Changing a minibinder at the surface of a Bacillales NAD(P)-binding protein

The binder covered a largely hydrophobic surface on its target, an NAD(P)-binding domain-containing protein from Bacillales. This surface consisted of the target's first strand and the helices on either side, with charged residues around the rim. All structures and changes in binding described here were predicted by computation, and none was measured.

Target sequence: MLIIVIGGAGSLYVDEEKTTPLYKTPDFPDFIYPTAENAAKSLEILQQTDSIKWTFISPAAEFDYEGKRTGSYQKGKDHLIFNSKGKSYVSYADFAIALVDEIENPQHINERFTVVSESE

Starting binder, 83 residues: QYSAYIDEGGRITRAPRPPEGVPEPPPFRVILEELAELGLRRIAYVHLADSPESSREDPEEALRESLREYRRLEREEAARAAQ

Folding the sequences together gives this model.
Amino acid sequence: MLIIVIGGAGSLYVDEEKTTPLYKTPDFPDFIYPTAENAAKSLEILQQTDSIKWTFISPAAEFDYEGKRTGSYQKGKDHLIFNSKGKSYVSYADFAIALVDEIENPQHINERFTVVSESE
Amino acid sequence: QYSAYIDEGGRITRAPRPPEGVPEPPPFRVILEELAELGLRRIAYVHLADSPESSREDPEEALRESLREYRRLEREEAARAAQ
């Protein structure tokens, strides 16, 4: 059995060297900083956990519960990624497809991945 | 507390039990509804790390509680499969 932790986009890196997570950038909104920091801490806890098969899935920077199910998504690992319109976007409906795919055919055991999907 | 056990039919149960009067955050509820509609052929334990609606909770302890419950459920599954 797998534990899947739905995190946030804040711990995704904005630089190639993986030195700057999104939530630590100068323009990150103060309002959502505690939420982003807490989700990043959850990833750190999982990374220190032994004997557990975990997966942490980061949505995109924009996580749209009203968005459409397009039926597909693109995956990344630890970096912020963008759809064809240059947006870091995923709908909840497409995110749920990525969750089902990972539960039924795990590809990211003991690691984090992220997804984007097409926006209107 | 924002976690759920999902069985092969997509049926959702909560573990651990949420504090009385604390609603499920809308993002987690929407995701669980989407998962139930798609259906699952494998069991999983899903935990929401944090969201804007839950930023004032203790997300570290919430995750540690979920990991304890996950370990309990995994032992139960292993025992059941050994029969």

In the starting model, the binder's third strand paired with the target's first through backbone hydrogen bonds. Its first helix lay along target Y92 to V100, and its second against target N38 to I52. Below, target residues are labelled as such, and all others belong to the binder. Each mutant was made from the current lead, initially the starting binder, and compared with it.

Per the model, L38A probably impaired recognition of the target. In the first helix, leucine had reached target R69, A96, I97 and V100, whereas alanine reached only target V100. The shorter side chain presumably left this patch underfilled, and the change was dropped.

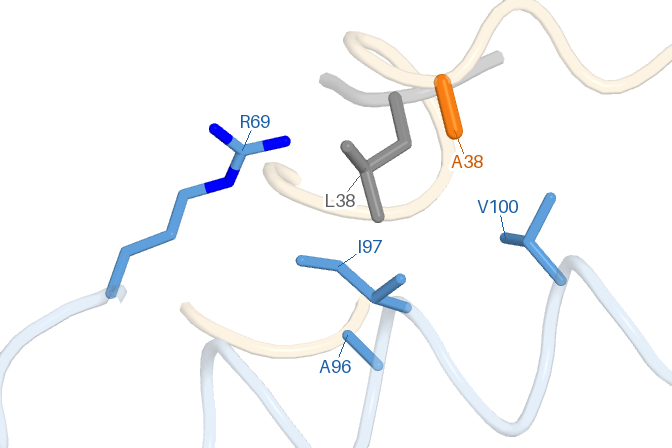
L38A beside target R69, A96, I97 and V100, with the old side chain gray, the new one orange and target residues blue. Only one of the repeated predictions is pictured each time, with dashes for its possible hydrogen bonds; a bond that most other predictions lack is treated as absent in the text.

The Y45R mutant was predicted to be a much weaker binder than the current lead. Y45, in the pairing strand, had made backbone hydrogen bonds to target L2 and I4 and rested against target I3. The mutant could not be placed reliably, so it is only an inference that arginine suited this greasy spot poorly. It was discarded.

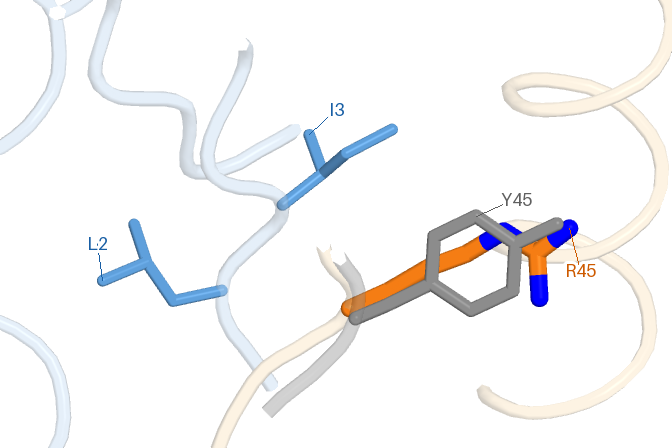
Y45R with target L2 and I3.

Predicted binding after V46T was sharply reduced. The next residue along the strand, V46 had touched target I6. Threonine has nearly the same shape but replaces a methyl with a hydroxyl, which is costly to bury without a partner. That may explain the loss, though the mutant's position on the target was uncertain. Valine stayed.

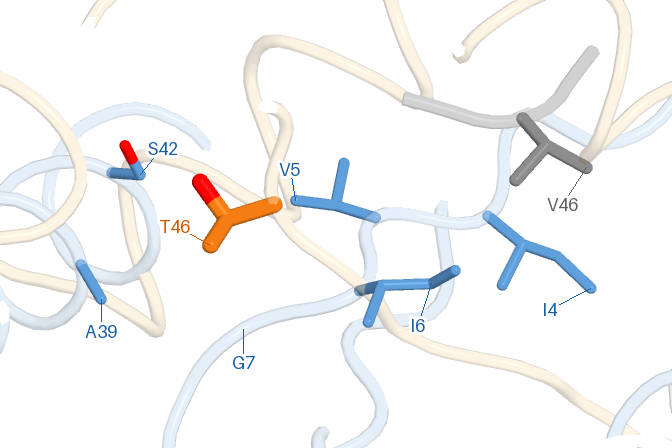
V46T overlaid on the earlier design's pose, with target I4, V5, I6, G7, A39 and S42.

In the model, P27I+L38R+Y70F probably enhanced recognition. In the first helix, P27 had touched only target Y92, and isoleucine added target I6 and F63, extending the hydrophobic contact. R38 kept leucine's contact with target V100, hydrogen-bonded to the backbone of target I97 and formed salt bridges with target D101 and E104. In the second helix, F70 lost tyrosine's hydrogen bond to the backbone of target M1 but kept its nonpolar contacts. No single change could be credited, and all three entered the new lead.

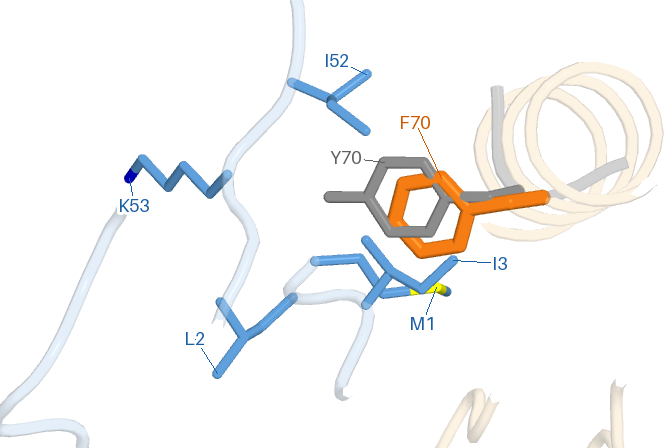
Y70F with target M1, L2, I3, I52 and K53.

L35K+Y45W+E74L gave a far weaker predicted binder, with no dependable placement on the target. L35 had touched target V100, Y45 target I3, and E74 had hydrogen-bonded to the backbone of target M1. A charge on a nonpolar patch, a bulkier ring or the missing hydrogen bond could each have been responsible. None of the changes was kept.

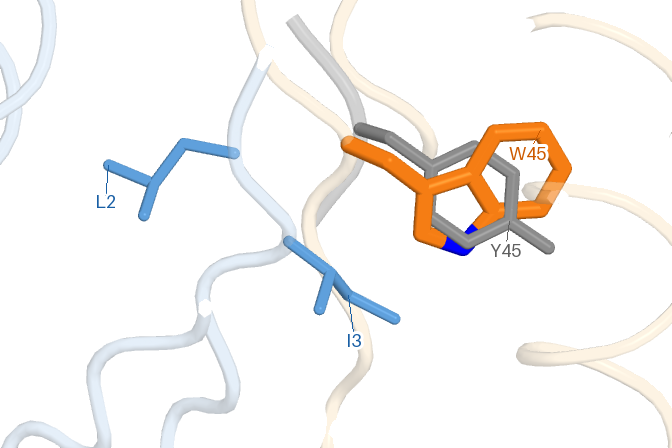
Y45W with target L2 and I3.

After R38P+A49P, computed binding was reduced. P38 made no lasting contact where arginine had formed salt bridges, and proline also tends to disrupt helices. Just past the pairing strand, P49 touched target V5 but lost alanine's backbone hydrogen bond to target I6, consistent with proline having no amide hydrogen. The lead stood.

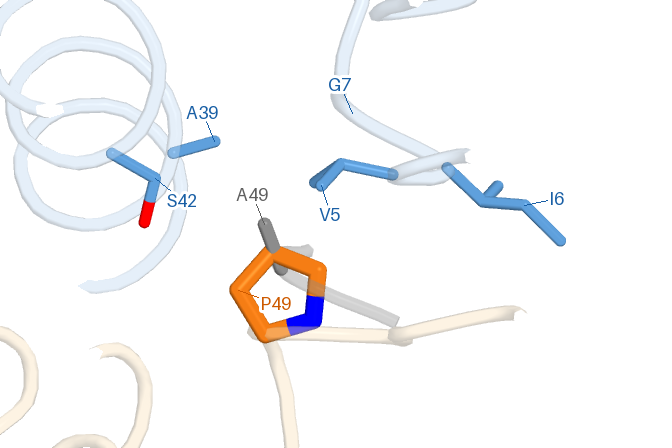
A49P with target V5, I6, G7, A39 and S42.

According to the model, V46L probably left recognition intact. Valine had contacted target I6 and L99, while leucine met target I4 instead. Exchanging one hydrophobic contact for another apparently cost little, but with no gain the lead kept valine.

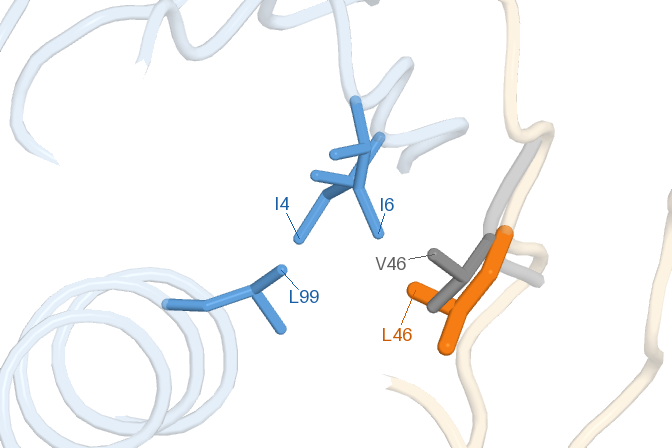
V46L with target I4, I6 and L99.

The E34Q+R42E mutant was predicted to bind about as well as the current lead. Q34, in the first helix, kept its contacts with target A96, I97 and V100 but lost the salt bridge to target R69. Nearby E37 took up that bridge, perhaps compensating. Loop residue 42 touched target I103 with either charge. Neither change was adopted.

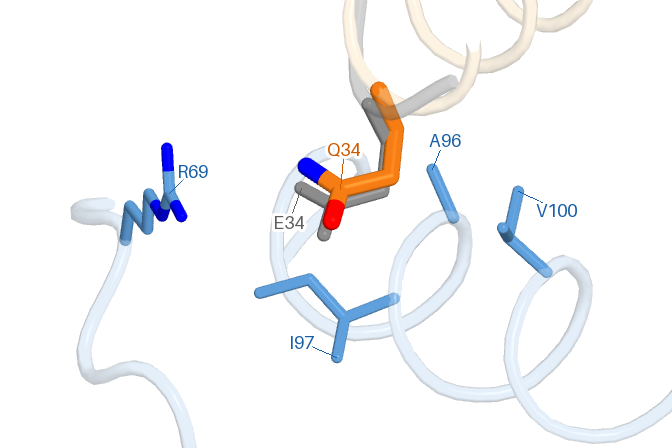
E34Q with target R69, A96, I97 and V100.

Modelled binding after Y2E+L67A improved. Position 2, in the first strand, had no persistent target contact before or after. In the second helix, L67 had leaned on target I52, whereas alanine only grazed target M1, I3 and I52. Elsewhere, P59 gained target K41 and S42, and F70 lost target L2 and I52. The helix may have settled differently, but the contacts did not clearly explain the gain. This mutant became the lead.

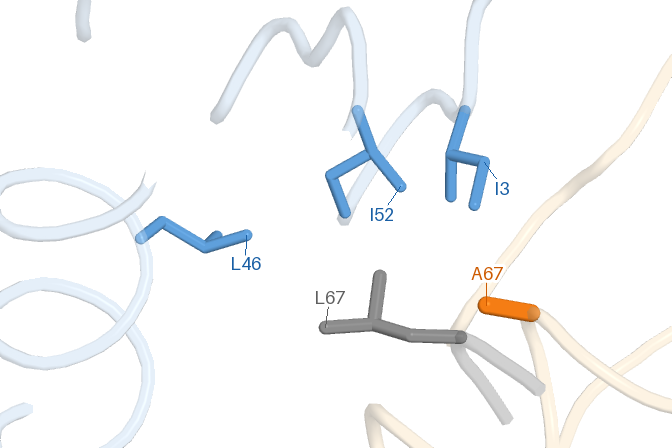
L67A with target I3, L46 and I52.

Per the model, P26L+Y45V+V46M probably impaired recognition severely. Position 26, in the first helix, still touched target Y65. V45 kept the backbone bond to target I4 but touched target I3 instead of M1, and M46 lost target I6, only brushing target I4 and L99. A poorer side-chain fit along the strand was a plausible cause, and the set was rejected.

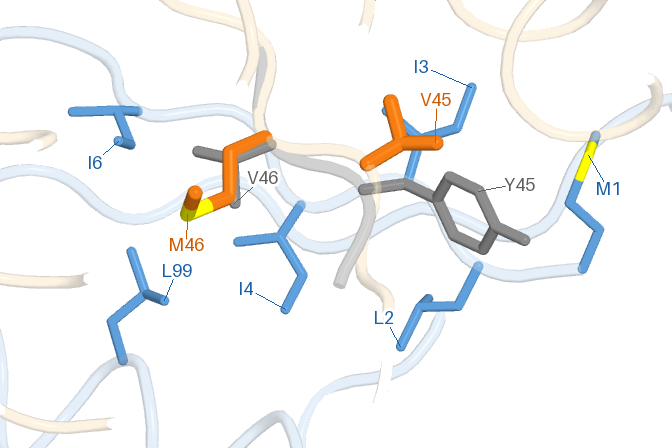
Y45V and V46M with target M1, L2, I3, I4, I6 and L99.

The Q1N+A49S mutant was expected to bind much more weakly than the current lead. At the binder's N-terminus, the shorter asparagine lost glutamine's hydrogen bond to target S42. S49 kept the backbone bond to target I6 and added another hydrogen bond to that backbone, but lost contact with target A39. The extra bond evidently did not offset the losses, and both changes were dropped.

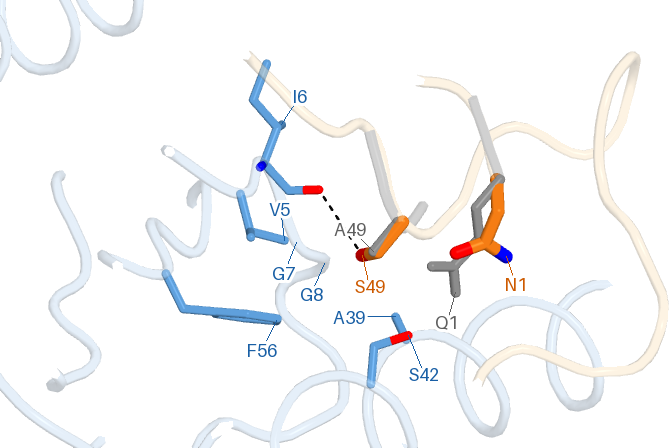
A49S and Q1N with target V5, I6, G7, G8, A39, S42 and F56.

Predicted binding after R38W fell steeply. Tryptophan retained contact with target V100 but lost the hydrogen bond to target I97 and the salt bridges to target D101 and E104. Because this change came alone, it suggested that bulk could not replace a long, positive side chain at this acidic rim. Arginine stayed.

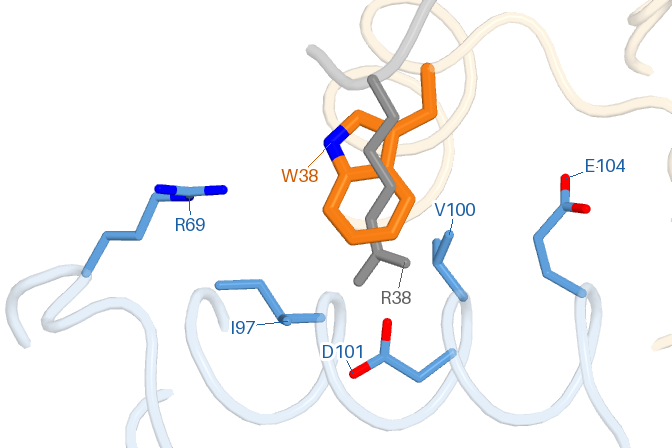
R38W with target R69, I97, V100, D101 and E104.

In the model, I27V+A49D+E60P probably damaged recognition badly, and no trustworthy complex emerged. I27 had contacted target I6 and Y92, A49 target I6 and A39, and E60 target I45. The changes shortened a hydrophobic side chain, put a charge beside the strand pairing and introduced proline into the second helix. Their effects could not be separated, and the lead was unchanged.

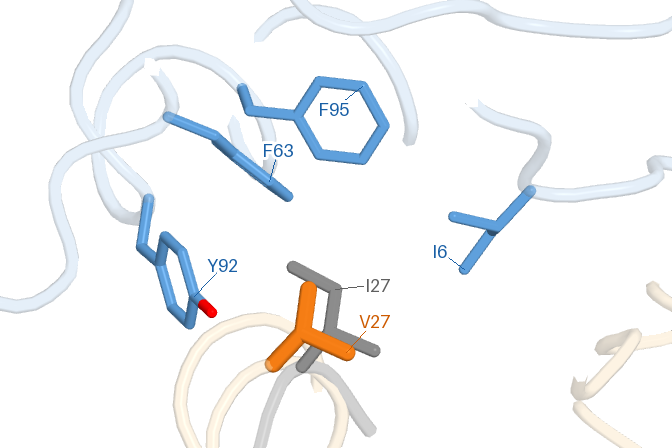
I27V with target I6, F63, Y92 and F95.

The D50Y mutant was a stronger predicted binder than the current lead. In the loop after the pairing strand, aspartate had touched only target G7 and G8. Tyrosine kept those contacts and reached target T35, A36 and A39. Glycines and alanines leave room for a ring, which likely covered surface that the short, charged aspartate could not. D50Y was carried forward.

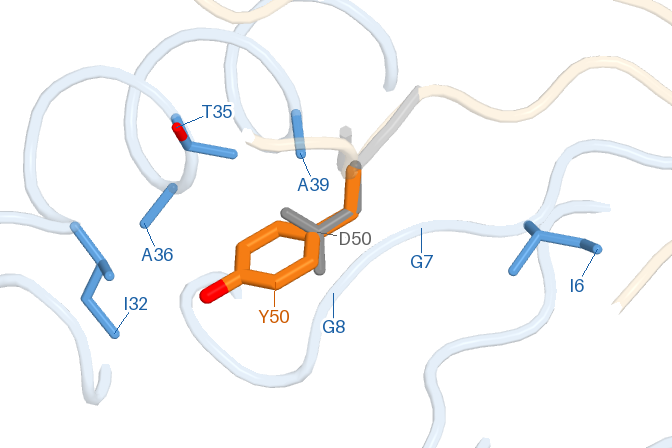
D50Y with target I6, G7, G8, I32, T35, A36 and A39.

After R38A+Y45L+A67L, computed binding was greatly reduced. A38 lost arginine's polar bonds and scarcely reached the target. L45 maintained the strand pairing and contact with target I3 but lost target M1, while L67 regained target I52. Losing arginine probably contributed, as R38W had suggested, and the mutant was set aside.

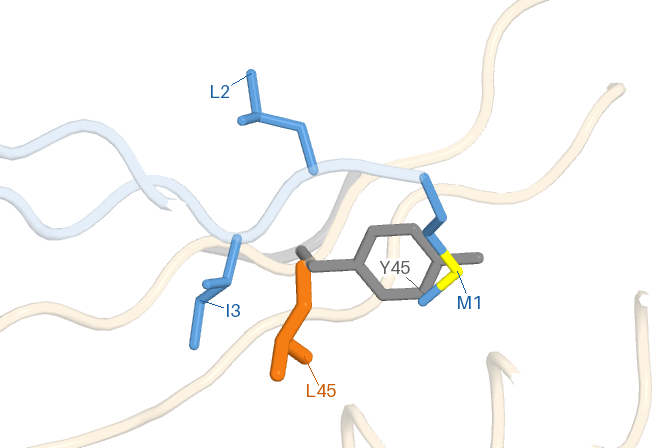
Y45L with target M1, L2 and I3.

By the model's account, R38F+Y45M+S51H probably weakened recognition greatly. Like tryptophan, F38 touched only target V100. M45 kept the backbone bond to target I4 but lost target M1 and I3, and loop residue 51 skimmed target T35 before and after. The losses at 38 and 45 seemed the likelier causes, and nothing was retained.

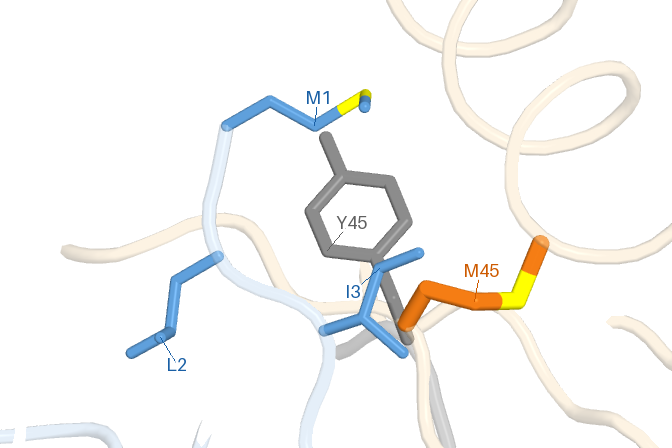
Y45M with target M1, L2 and I3.

I31R+R38L+R71K produced a far weaker predicted binder that could not be positioned with confidence. I31, in the first helix, had touched target L99, and R71, in the second, target M1. The mutant put a charge at a hydrophobic contact and removed the one facing target D101 and E104, either of which might have hurt. The lead remained in place.

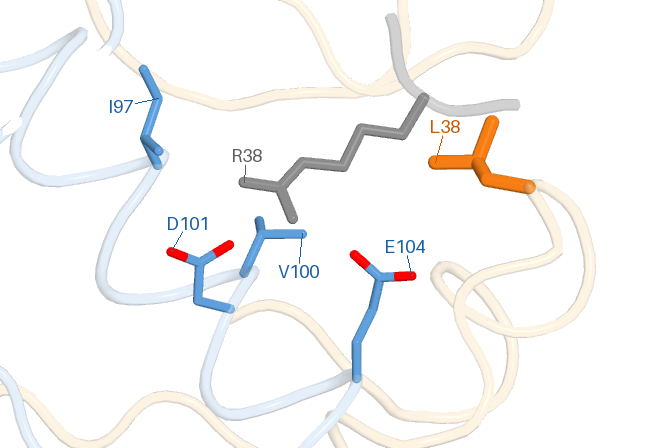
R38L overlaid on the earlier design's pose, with target I97, V100, D101 and E104.

The best design overall carried Y2E+P27I+L38R+D50Y+L67A+Y70F. It was predicted to bind far better than the starting binder, with a confidently modelled interface.

Final binder sequence: QESAYIDEGGRITRAPRPPEGVPEPPIFRVILEELAERGLRRIAYVHLAYSPESSREDPEEALRESAREFRRLEREEAARAAQ

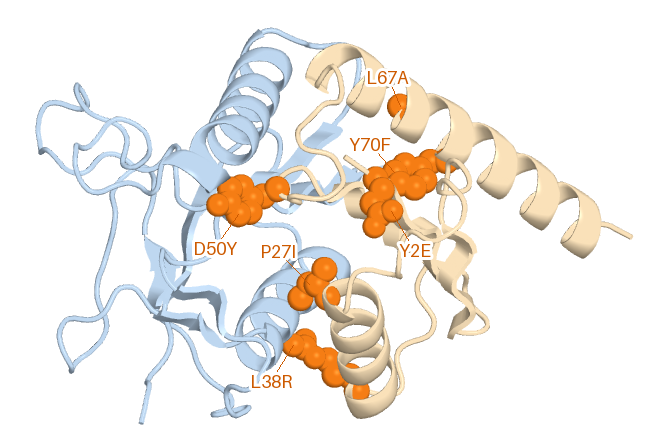
The whole final complex, with the target pale blue, the binder pale orange and side chains that differ from the start as orange spheres.

For this target, the predictions favored a binder whose residues 45, 47 and 49 paired through their backbone with target I4 and I6. Along that stretch, they favored tyrosine at 45, valine or leucine at 46 and alanine at 49, followed by tyrosine at 50 to cover the small target residues nearby. In the first helix, they favored arginine at 38 facing target D101 and E104, with hydrophobic residues at 27, 31 and 35, although those three were only varied alongside other changes. The second helix covered the target's other flank through P59, E60, L63 and F70, and did not appear to need a large residue at 67.

The predictions argued against a polar side chain at 46, arginine at 45, and short or aromatic residues at 38. Every mutant that replaced Y45 or A49 fared worse, as did those adding proline to a helix, though most carried other changes too. Overall, the model favored an intact strand pairing, well-fitted nonpolar side chains around it and a positive charge at the acidic rim.